Reading substitutions at an antibody interface with an antitoxin domain

An arginine on a target helix is the most distinctive residue of this site, offering both a charged tip for hydrogen bonds and a long stem to pack against. The target is an antitoxin Xre/MbcA/ParS-like toxin-binding domain-containing protein, and the binder is an antibody Fv. All structures and binding outcomes here are computed, and none is measured.

Target sequence: MNGQPINDQAWAAIRTEFTLPTLQQVRRRLSELMEDPEPVMRQLVRVFIDDGTFCPGFQFLPGGQLHPQVIELFGHALELDIPHNYFTLWMVTPSRALAGDRPVDHLKGDPAPLLRALESYRWR

Starting binder: VH: EVQLVESGGGLVQPGGSLRLSCAASGFKFSIFDMHWVRQAPGKGLEWVASIDLRDGDTYYADSVKGRFTISADTSKNTAYLQMNSLRAEDTAVYYCARGMIVVFGPAAIEYWGQGTLVTVSS VL: DIQMTQSPSSLSASVGDRVTITCRASQSIYRYLAWYQQKPGKAPKLLIYSADYLQSGVPSRFSGSRSGTDFTLTISSLQPEDFATYYCQQYGSDAYTFGQGTKVEIK

Predicted starting complex, target first:
Amino acid sequence: MNGQPINDQAWAAIRTEFTLPTLQQVRRRLSELMEDPEPVMRQLVRVFIDDGTFCPGFQFLPGGQLHPQVIELFGHALELDIPHNYFTLWMVTPSRALAGDRPVDHLKGDPAPLLRALESYRWR
Amino acid sequence: EVQLVESGGGLVQPGGSLRLSCAASGFKFSIFDMHWVRQAPGKGLEWVASIDLRDGDTYYADSVKGRFTISADTSKNTAYLQMNSLRAEDTAVYYCARGMIVVFGPAAIEYWGQGTLVTVSS
Amino acid sequence: DIQMTQSPSSLSASVGDRVTITCRASQSIYRYLAWYQQKPGKAPKLLIYSADYLQSGVPSRFSGSRSGTDFTLTISSLQPEDFATYYCQQYGSDAYTFGQGTKVEIK
């Protein structure tokens, strides 16, 4: 599944606030932090822009650990057949289901509202 | 164990120079950000300078630009602050500090040394 | 440079009190704000990074929050070891900036 075209301004905003490194850049940095980066590499949230694969920075915790709620939400998104690029867009888009907050700003709270908001997401 | 040990502080006259050292141990020095932060007696914290050891980029507070130089020698696991044209208002405890390890993006300061006192007085 | 306006400059509180300290950034720093605790004669200690993430080993009575450029540190039930000076610090630009500090004293 190729991602639907998403506005270049959306990617620029994500790059500025969270970073948007290439998959290769992430592998290089994880290899500096750990012996075997492949288990982490396999779990990464990815987006596809033109001919490149990128990893939104909101999934990273210090020391190269992945945010467990982001990875859990991504797994549910895949079960719901939500395209990779639209999952990332959803994460940074204000939502009425979250009282106008973005999902990325709710990662410290109860996960149930995020899961419900994701299940109601209609990307088409 | 992460350790940061500052040295080189002391008494110096206005217009003089001093070089501070920060000996680092317990972590892979070359992949972190290193910082100098100072605190004048009875005052708050003031960031002074930073170096990204991965690429060598340096950053300075406006109050010290042109007078102070941050540097590092990765073979010695040591960061430095060269302070020239010192002024009375540079009197402070100078802390060496290390940023958090992050994959990408800005990193908060995580570990601090115990500081070294610089006194600039006639 | 981005200015960090921290308030109050000092406060008196009793053990068990809920304490709230605020910082405002003069422009957007996204979530790139840290909170530090400093006791007399000691180096600062990181409490909170990225606005609301608790540093390892810091008690859960500490929490952070963000609303736009306004940031809050909360201590839900003040303990004797929490009497200290607290600083916010932005790291969302090339030039880091600290707030002026908040001294929390025993009432």

HC and LC mark the binder's heavy and light chains, each numbered sequentially rather than by an antibody scheme. Residues without either prefix belong to the target, including that arginine, Arg29. At the start, the third HC binding loop lies between the helix carrying Arg29 and the stretch from Phe60 to Gly64, while the LC reaches Thr16, Glu17, Pro62, His67, Asp105 and Lys108. Each trial is made on the best design so far, which I call the template.

Trial 1 changes HC valine 103 to isoleucine and LC tyrosine 53 to threonine. The valine touches Phe60 and hydrogen bonds to Arg29 through its backbone, while the tyrosine bonds to His67 and rests on Lys108. Swapping in this pair is predicted to weaken binding, so the template stays. HC Ile103 adds Leu30 and Gly64, but LC Thr53 holds no lasting contact and the pose shifts. Losing the tyrosine's interactions may outweigh the extra packing.

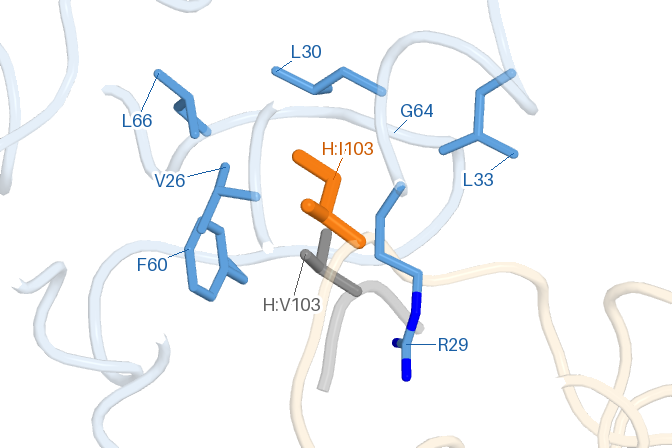
HC valine 103 to isoleucine near Arg29, Leu30 and Phe60, with the old side chain gray, the new one orange and target residues blue. Only one of the repeated predictions is pictured each time, with dashes for its possible hydrogen bonds; some don't hold up in repeat predictions, and the text doesn't count them.

Trial 2 changes LC tyrosine 49, a framework residue against Pro62, to phenylalanine, and LC aspartate 52, against Lys108, to phenylalanine. Computed against the template, the outcome is negative for binding. LC Phe49 keeps Pro62, but LC Phe52 only grazes Leu107, and LC Tyr30 leaves Thr16 and Glu17. A bulky ring plausibly suits the lysine's neighborhood less than a small acid does.

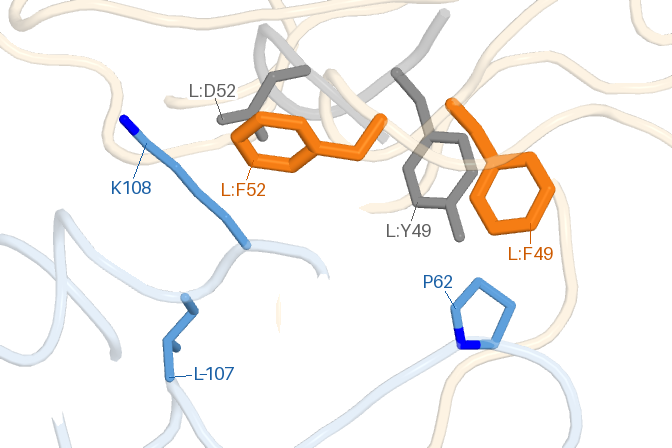
LC tyrosine 49 to phenylalanine and LC aspartate 52 to phenylalanine, with Pro62, Leu107 and Lys108.

Trial 3 changes LC tyrosine 30, which lies on Thr16 and Glu17, to lysine, and LC tyrosine 53, the partner of His67 and Lys108, to arginine. The predicted change in binding is a large decrease. LC Lys30 keeps only Thr16, and LC Arg53 turns to the backbone of Phe58 and Phe60. LC Arg31 gains a salt bridge to Glu17, but the new polar contacts apparently cannot replace what the rings provide.

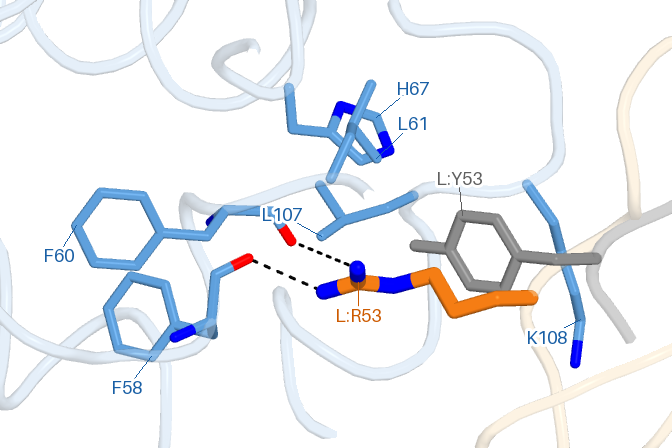
LC tyrosine 53 to arginine, with Phe58, Phe60, His67 and Lys108.

Trial 4 changes HC valine 102 to methionine and LC tyrosine 32 to isoleucine. The valine has no consistent target contact, and the tyrosine bonds to the Glu17 backbone. These substitutions are predicted to make a stronger binder, which becomes the template. HC Met102 lies against Leu61 and Pro62, HC Phe104 trades Thr19 for Phe60, and LC Ile32 gives up the bond. The longer nonpolar reach of methionine is a likely explanation, though neither substitution is tested alone.

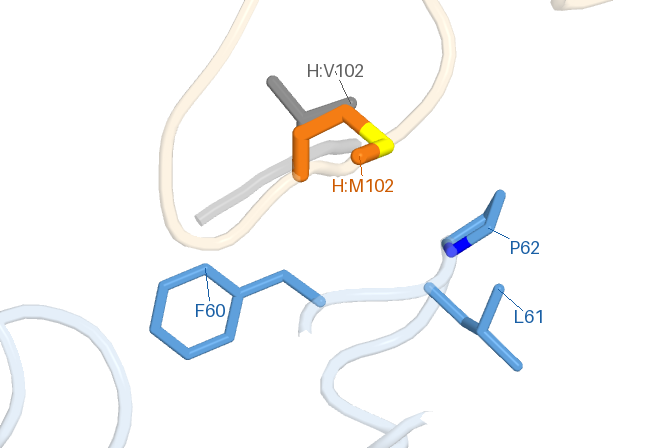
HC valine 102 to methionine beside Phe60, Leu61 and Pro62.

Trial 5 changes HC valine 103, now against Arg29 and Phe60, to leucine, and LC arginine 31, salt bridged to Asp105, to asparagine. The computed outcome is about flat for binding, and the template stays. HC Leu103 keeps the backbone bond and adds Leu30 and Gly64, while LC Asn31 loses hold of the target. A packing gain may cancel an electrostatic loss, or both may be minor.

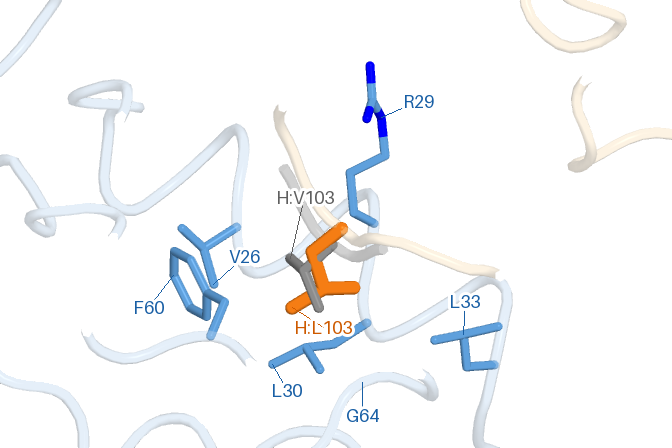
HC valine 103 to leucine among Arg29, Leu30, Phe60 and Gly64.

Trial 6 changes HC isoleucine 101 to leucine and again HC valine 103 to leucine. The isoleucine touches Leu33 and Gly63, with a backbone-to-backbone bond to the latter, and the valine still sits on Arg29 and Phe60. Predicted binding increases, and this becomes the template. HC Leu101 keeps the same partners, while HC Leu103 again adds Leu30 and Gly64. That packing may pay off with LC Arg31 retained, or leucine may fit position 101 better in a way the contacts do not show.

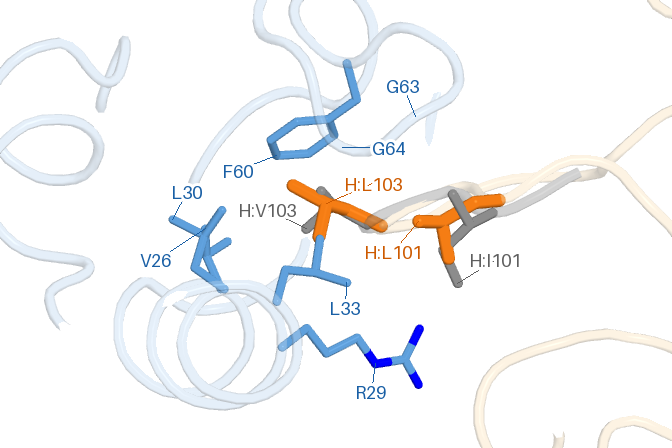
HC valine 103 to leucine and HC isoleucine 101 to leucine, with Leu30, Leu33, Phe60 and Gly63.

Trial 7 returns HC leucine 101, on Leu33 and Gly63, to isoleucine and changes LC tyrosine 49, on Pro62, to lysine. The swap is expected to leave a far weaker binder. The pose shifts, HC Ile101 loses Gly63, LC Lys49 only brushes Pro62, and LC Tyr53 loses its His67 bond. Isoleucine holds Gly63 in earlier designs, so I suspect that removing the ring from the proline contributes.

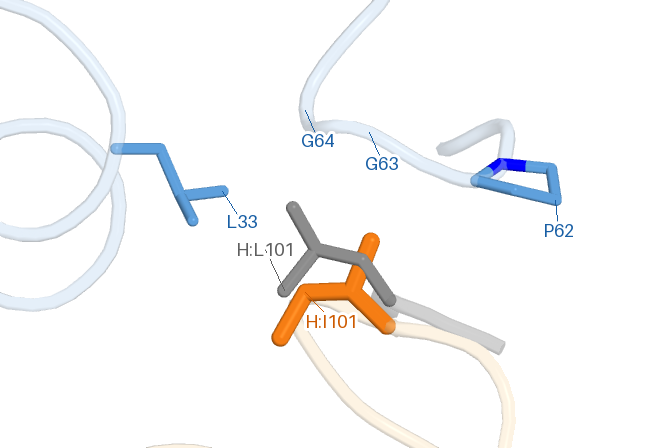
HC leucine 101 to isoleucine near Leu33, Pro62 and Gly63.

Trial 8 changes HC methionine 102, on Leu61 and Pro62, to threonine, and HC leucine 103, on Arg29, Leu30, Phe60 and Gly64, to isoleucine. Relative to the template, the computed effect on binding is negative. HC Thr102 hardly reaches Pro62, and HC Ile103 keeps its backbone bond to Arg29 but stops packing against it. Both side chains branch next to the backbone and probably cover this surface less well.

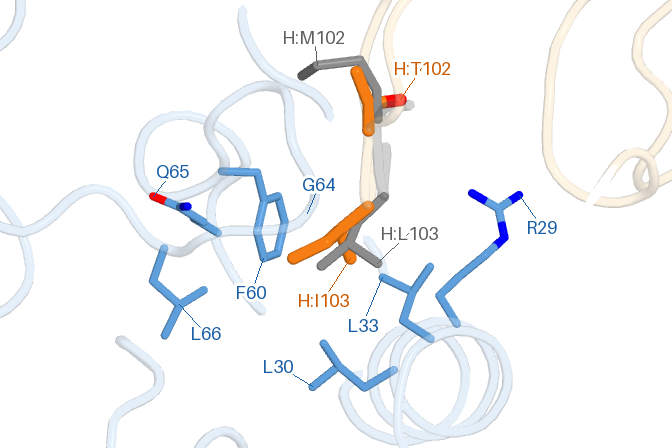
HC leucine 103 to isoleucine and HC methionine 102 to threonine, with Arg29, Leu30, Phe60 and Gly64.

Trial 9 changes HC phenylalanine 104 to tyrosine and LC tyrosine 49 to phenylalanine. The first sits in a pocket formed by Pro21, Gln25, Val26, Arg29 and Phe60, and the second on Pro62. The predicted change in binding is essentially none, so the template stays. Both rings keep their partners, and HC Tyr104 adds a hydrogen bond to Arg29. At these positions the ring seems to matter more than the hydroxyl.

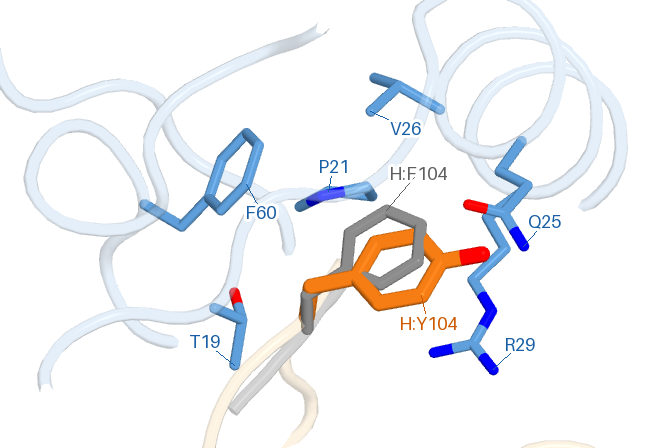
HC phenylalanine 104 to tyrosine among Pro21, Gln25, Val26, Arg29 and Phe60.

Trial 10 changes HC glycine 105, which just brushes Thr19, to arginine, and LC tyrosine 53, at His67 and Lys108, to lysine. Together they are predicted to leave a much weaker binder. In a shifted pose, HC Arg105 meets Pro62 and bonds backbone to backbone with Gly63, while LC Lys53 pairs with Glu32. These contacts probably reflect a displaced interface, whether from crowding at the former glycine or from losing the tyrosine.

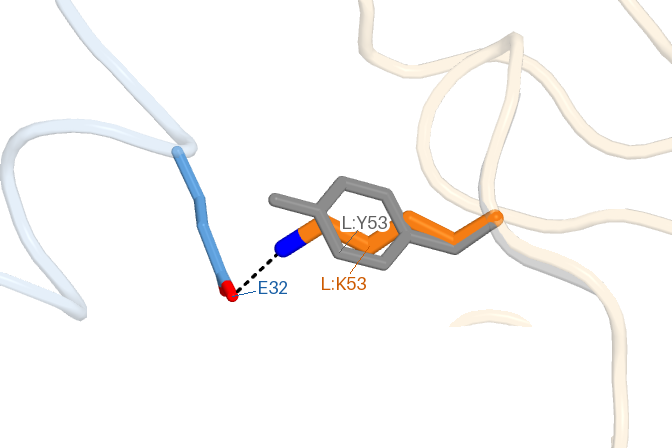
LC tyrosine 53 to lysine near Glu32, with the old binder laid onto the new pose.

Trial 11 changes HC phenylalanine 104, in its pocket beside Arg29, to arginine, and LC aspartate 52, whose backbone now bonds to Lys108, to tryptophan. The computed outcome is strongly negative for binding. No reliable pose emerges, so there are no new contacts to read. A positive charge in a largely nonpolar pocket next to Arg29 is a plausible problem, as is the tryptophan's bulk.

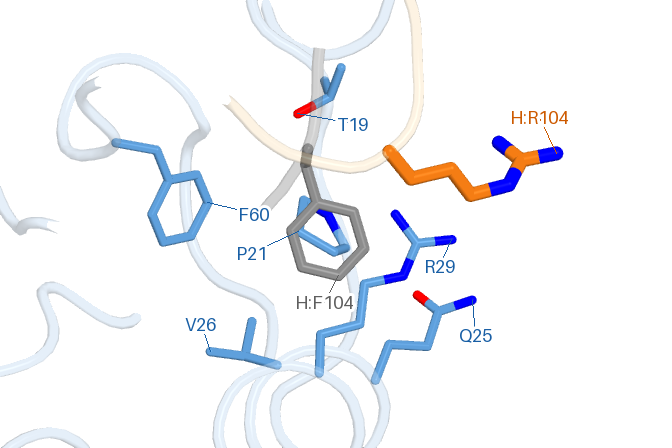
HC phenylalanine 104 to arginine near Pro21, Val26, Arg29 and Phe60, with the variant laid onto the earlier design's pose.

Trial 12 changes HC leucine 101, on Leu33 and Gly63, to isoleucine, and LC aspartate 52, bonded to Lys108, to proline. Modelled binding decreases. HC Ile101 keeps its contacts, and LC Pro52 keeps the bond and leans on Lys108, but neighboring LC Tyr53 loses its bond to His67. Proline may constrain that loop unfavorably, although the isoleucine could share the cost.

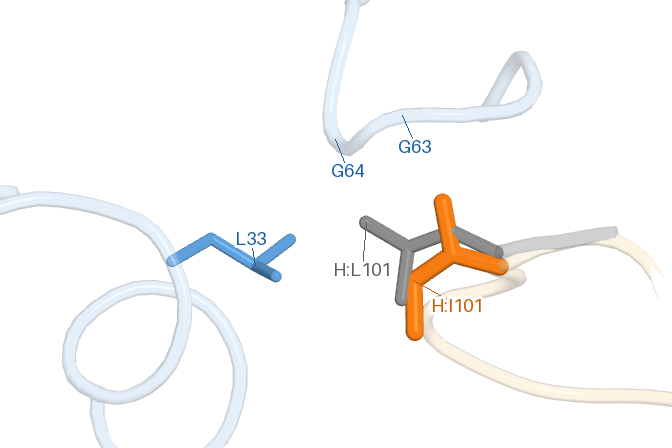
HC leucine 101 to isoleucine beside Leu33, Gly63 and Gly64.

Trial 13 changes HC methionine 100, on Pro62, to tyrosine, and HC phenylalanine 104, in the pocket, to leucine. Swapping these in is predicted to give a weaker binder. HC Tyr100 still touches Pro62, while HC Leu104 keeps most of the pocket but misses Phe60. HC Arg54 also loses the salt bridge it makes to Glu32 in the template. Leucine may be too small to fill the space that a ring occupies.

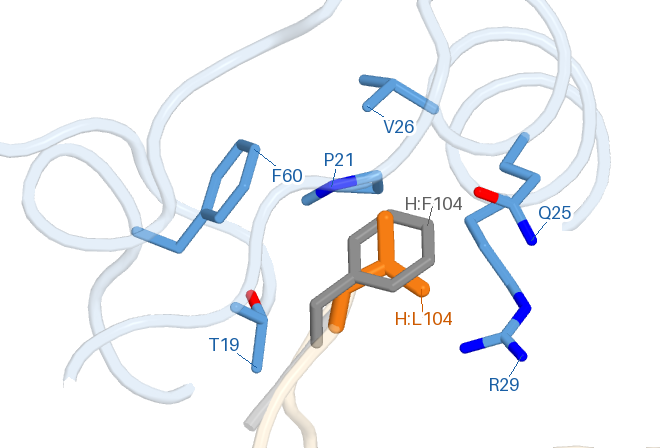
HC phenylalanine 104 to leucine among Pro21, Gln25, Val26, Arg29 and Phe60.

Trial 14 changes HC leucine 101, on Leu33 and Gly63, to glutamate, and LC tyrosine 30, on Thr16 and Glu17, to threonine. Computed against the template, the result is sharply negative for binding. HC Glu101 keeps the same partners, LC Thr30 loses Thr16, and LC Arg31 and LC Arg66 end up near the like charge of Arg102. Pressing an acid against Leu33 likely carries a cost for shedding water, even though the contacts look unchanged.

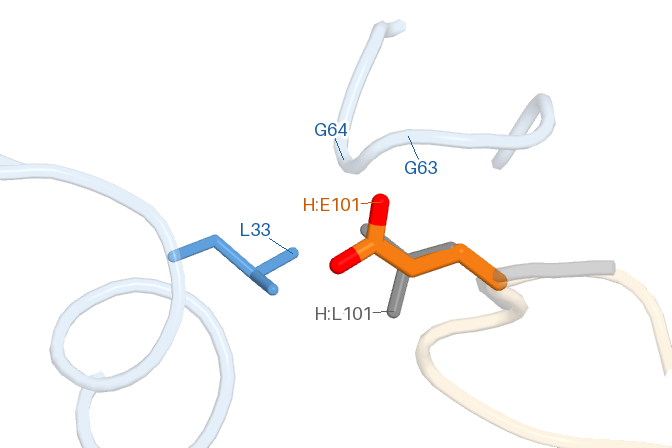
HC leucine 101 to glutamate beside Leu33, Gly63 and Gly64.

Trial 15 changes LC tyrosine 30, on Thr16 and Glu17, to arginine, and LC tyrosine 53, at His67 and Lys108, to phenylalanine. The predicted change in binding is a decrease. LC Arg30 touches only Glu17, and LC Phe53, unable to bond to His67, merely skims Leu61 and Lys108. HC Met102 also loses Leu61. This suggests that the hydroxyl of LC Tyr53 helps seat its ring.

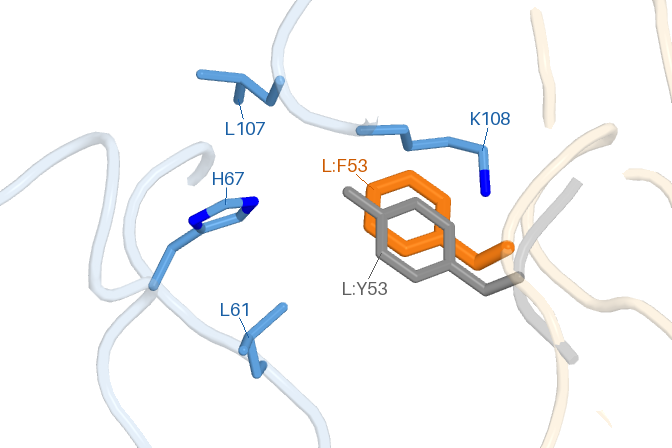
LC tyrosine 53 to phenylalanine, with Leu61, His67, Leu107 and Lys108.

Trial 16 changes HC leucine 101, on Leu33 and Gly63, to glutamine, and HC phenylalanine 104, in the pocket, to glutamate. The pair is expected to leave a far weaker binder. The complex has no trustworthy pose to inspect. Glutamate might seem a natural partner for Arg29, but making both positions polar probably removes too much hydrophobic packing.

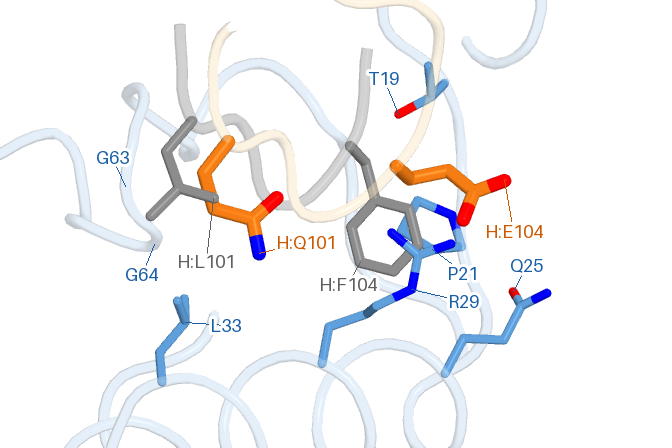
HC phenylalanine 104 to glutamate and HC leucine 101 to glutamine, with Pro21, Arg29, Leu33 and Gly63.

Trial 17 changes HC leucine 103, on Arg29, Leu30, Phe60 and Gly64, to glutamine, and LC tyrosine 30, on Thr16 and Glu17, to threonine. The computed outcome is heavily negative for binding. HC Gln103 gains a bond to the Leu61 backbone but stops packing against Arg29 and Leu30, and LC Thr30 again loses Thr16. The added bond apparently does not repay the lost packing.

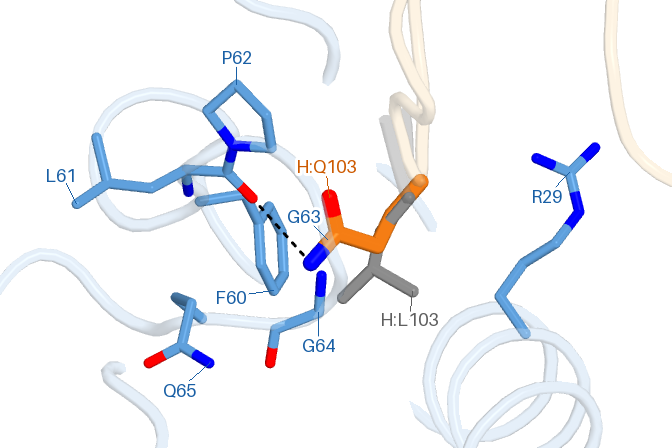
HC leucine 103 to glutamine near Arg29, Phe60, Leu61 and Gly64.

The best design overall is the template from trial 6, which is predicted to bind far better than the start. It carries HC isoleucine 101 to leucine, HC valine 102 to methionine, HC valine 103 to leucine and LC tyrosine 32 to isoleucine.

Final binder: VH: EVQLVESGGGLVQPGGSLRLSCAASGFKFSIFDMHWVRQAPGKGLEWVASIDLRDGDTYYADSVKGRFTISADTSKNTAYLQMNSLRAEDTAVYYCARGMLMLFGPAAIEYWGQGTLVTVSS VL: DIQMTQSPSSLSASVGDRVTITCRASQSIYRILAWYQQKPGKAPKLLIYSADYLQSGVPSRFSGSRSGTDFTLTISSLQPEDFATYYCQQYGSDAYTFGQGTKVEIK

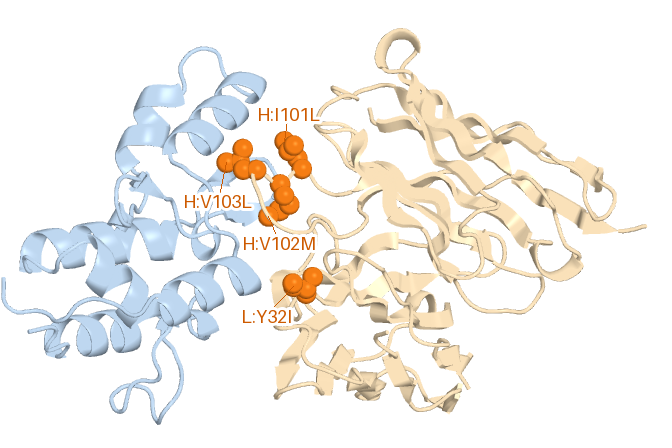
The whole final complex, with the target pale blue, the binder pale orange and the side chains that differ from the start as orange spheres.

For this target, the predictions favor a nonpolar run in the third HC loop, held by backbone bonds to Gly63 and Arg29. That means HC Leu101 against Leu33, the long HC Met102 over Leu61 and Pro62, HC Leu103 reaching Arg29, Leu30 and Phe60, and phenylalanine or tyrosine in the pocket at HC position 104. Around that core, they favor LC Tyr53 at His67, LC Tyr30 across Thr16 and Glu17, an aromatic ring at LC position 49 against Pro62, and keeping HC Gly105 and LC Asp52.

They disfavor designs with charged or amide side chains in the nonpolar run, lysine or arginine in place of those LC rings, or bulky rings or proline at LC position 52. Because the substitutions come in pairs, each single-position preference is an inference. The recurring pattern is that a new hydrogen bond or salt bridge does not rescue predicted binding when close packing is lost.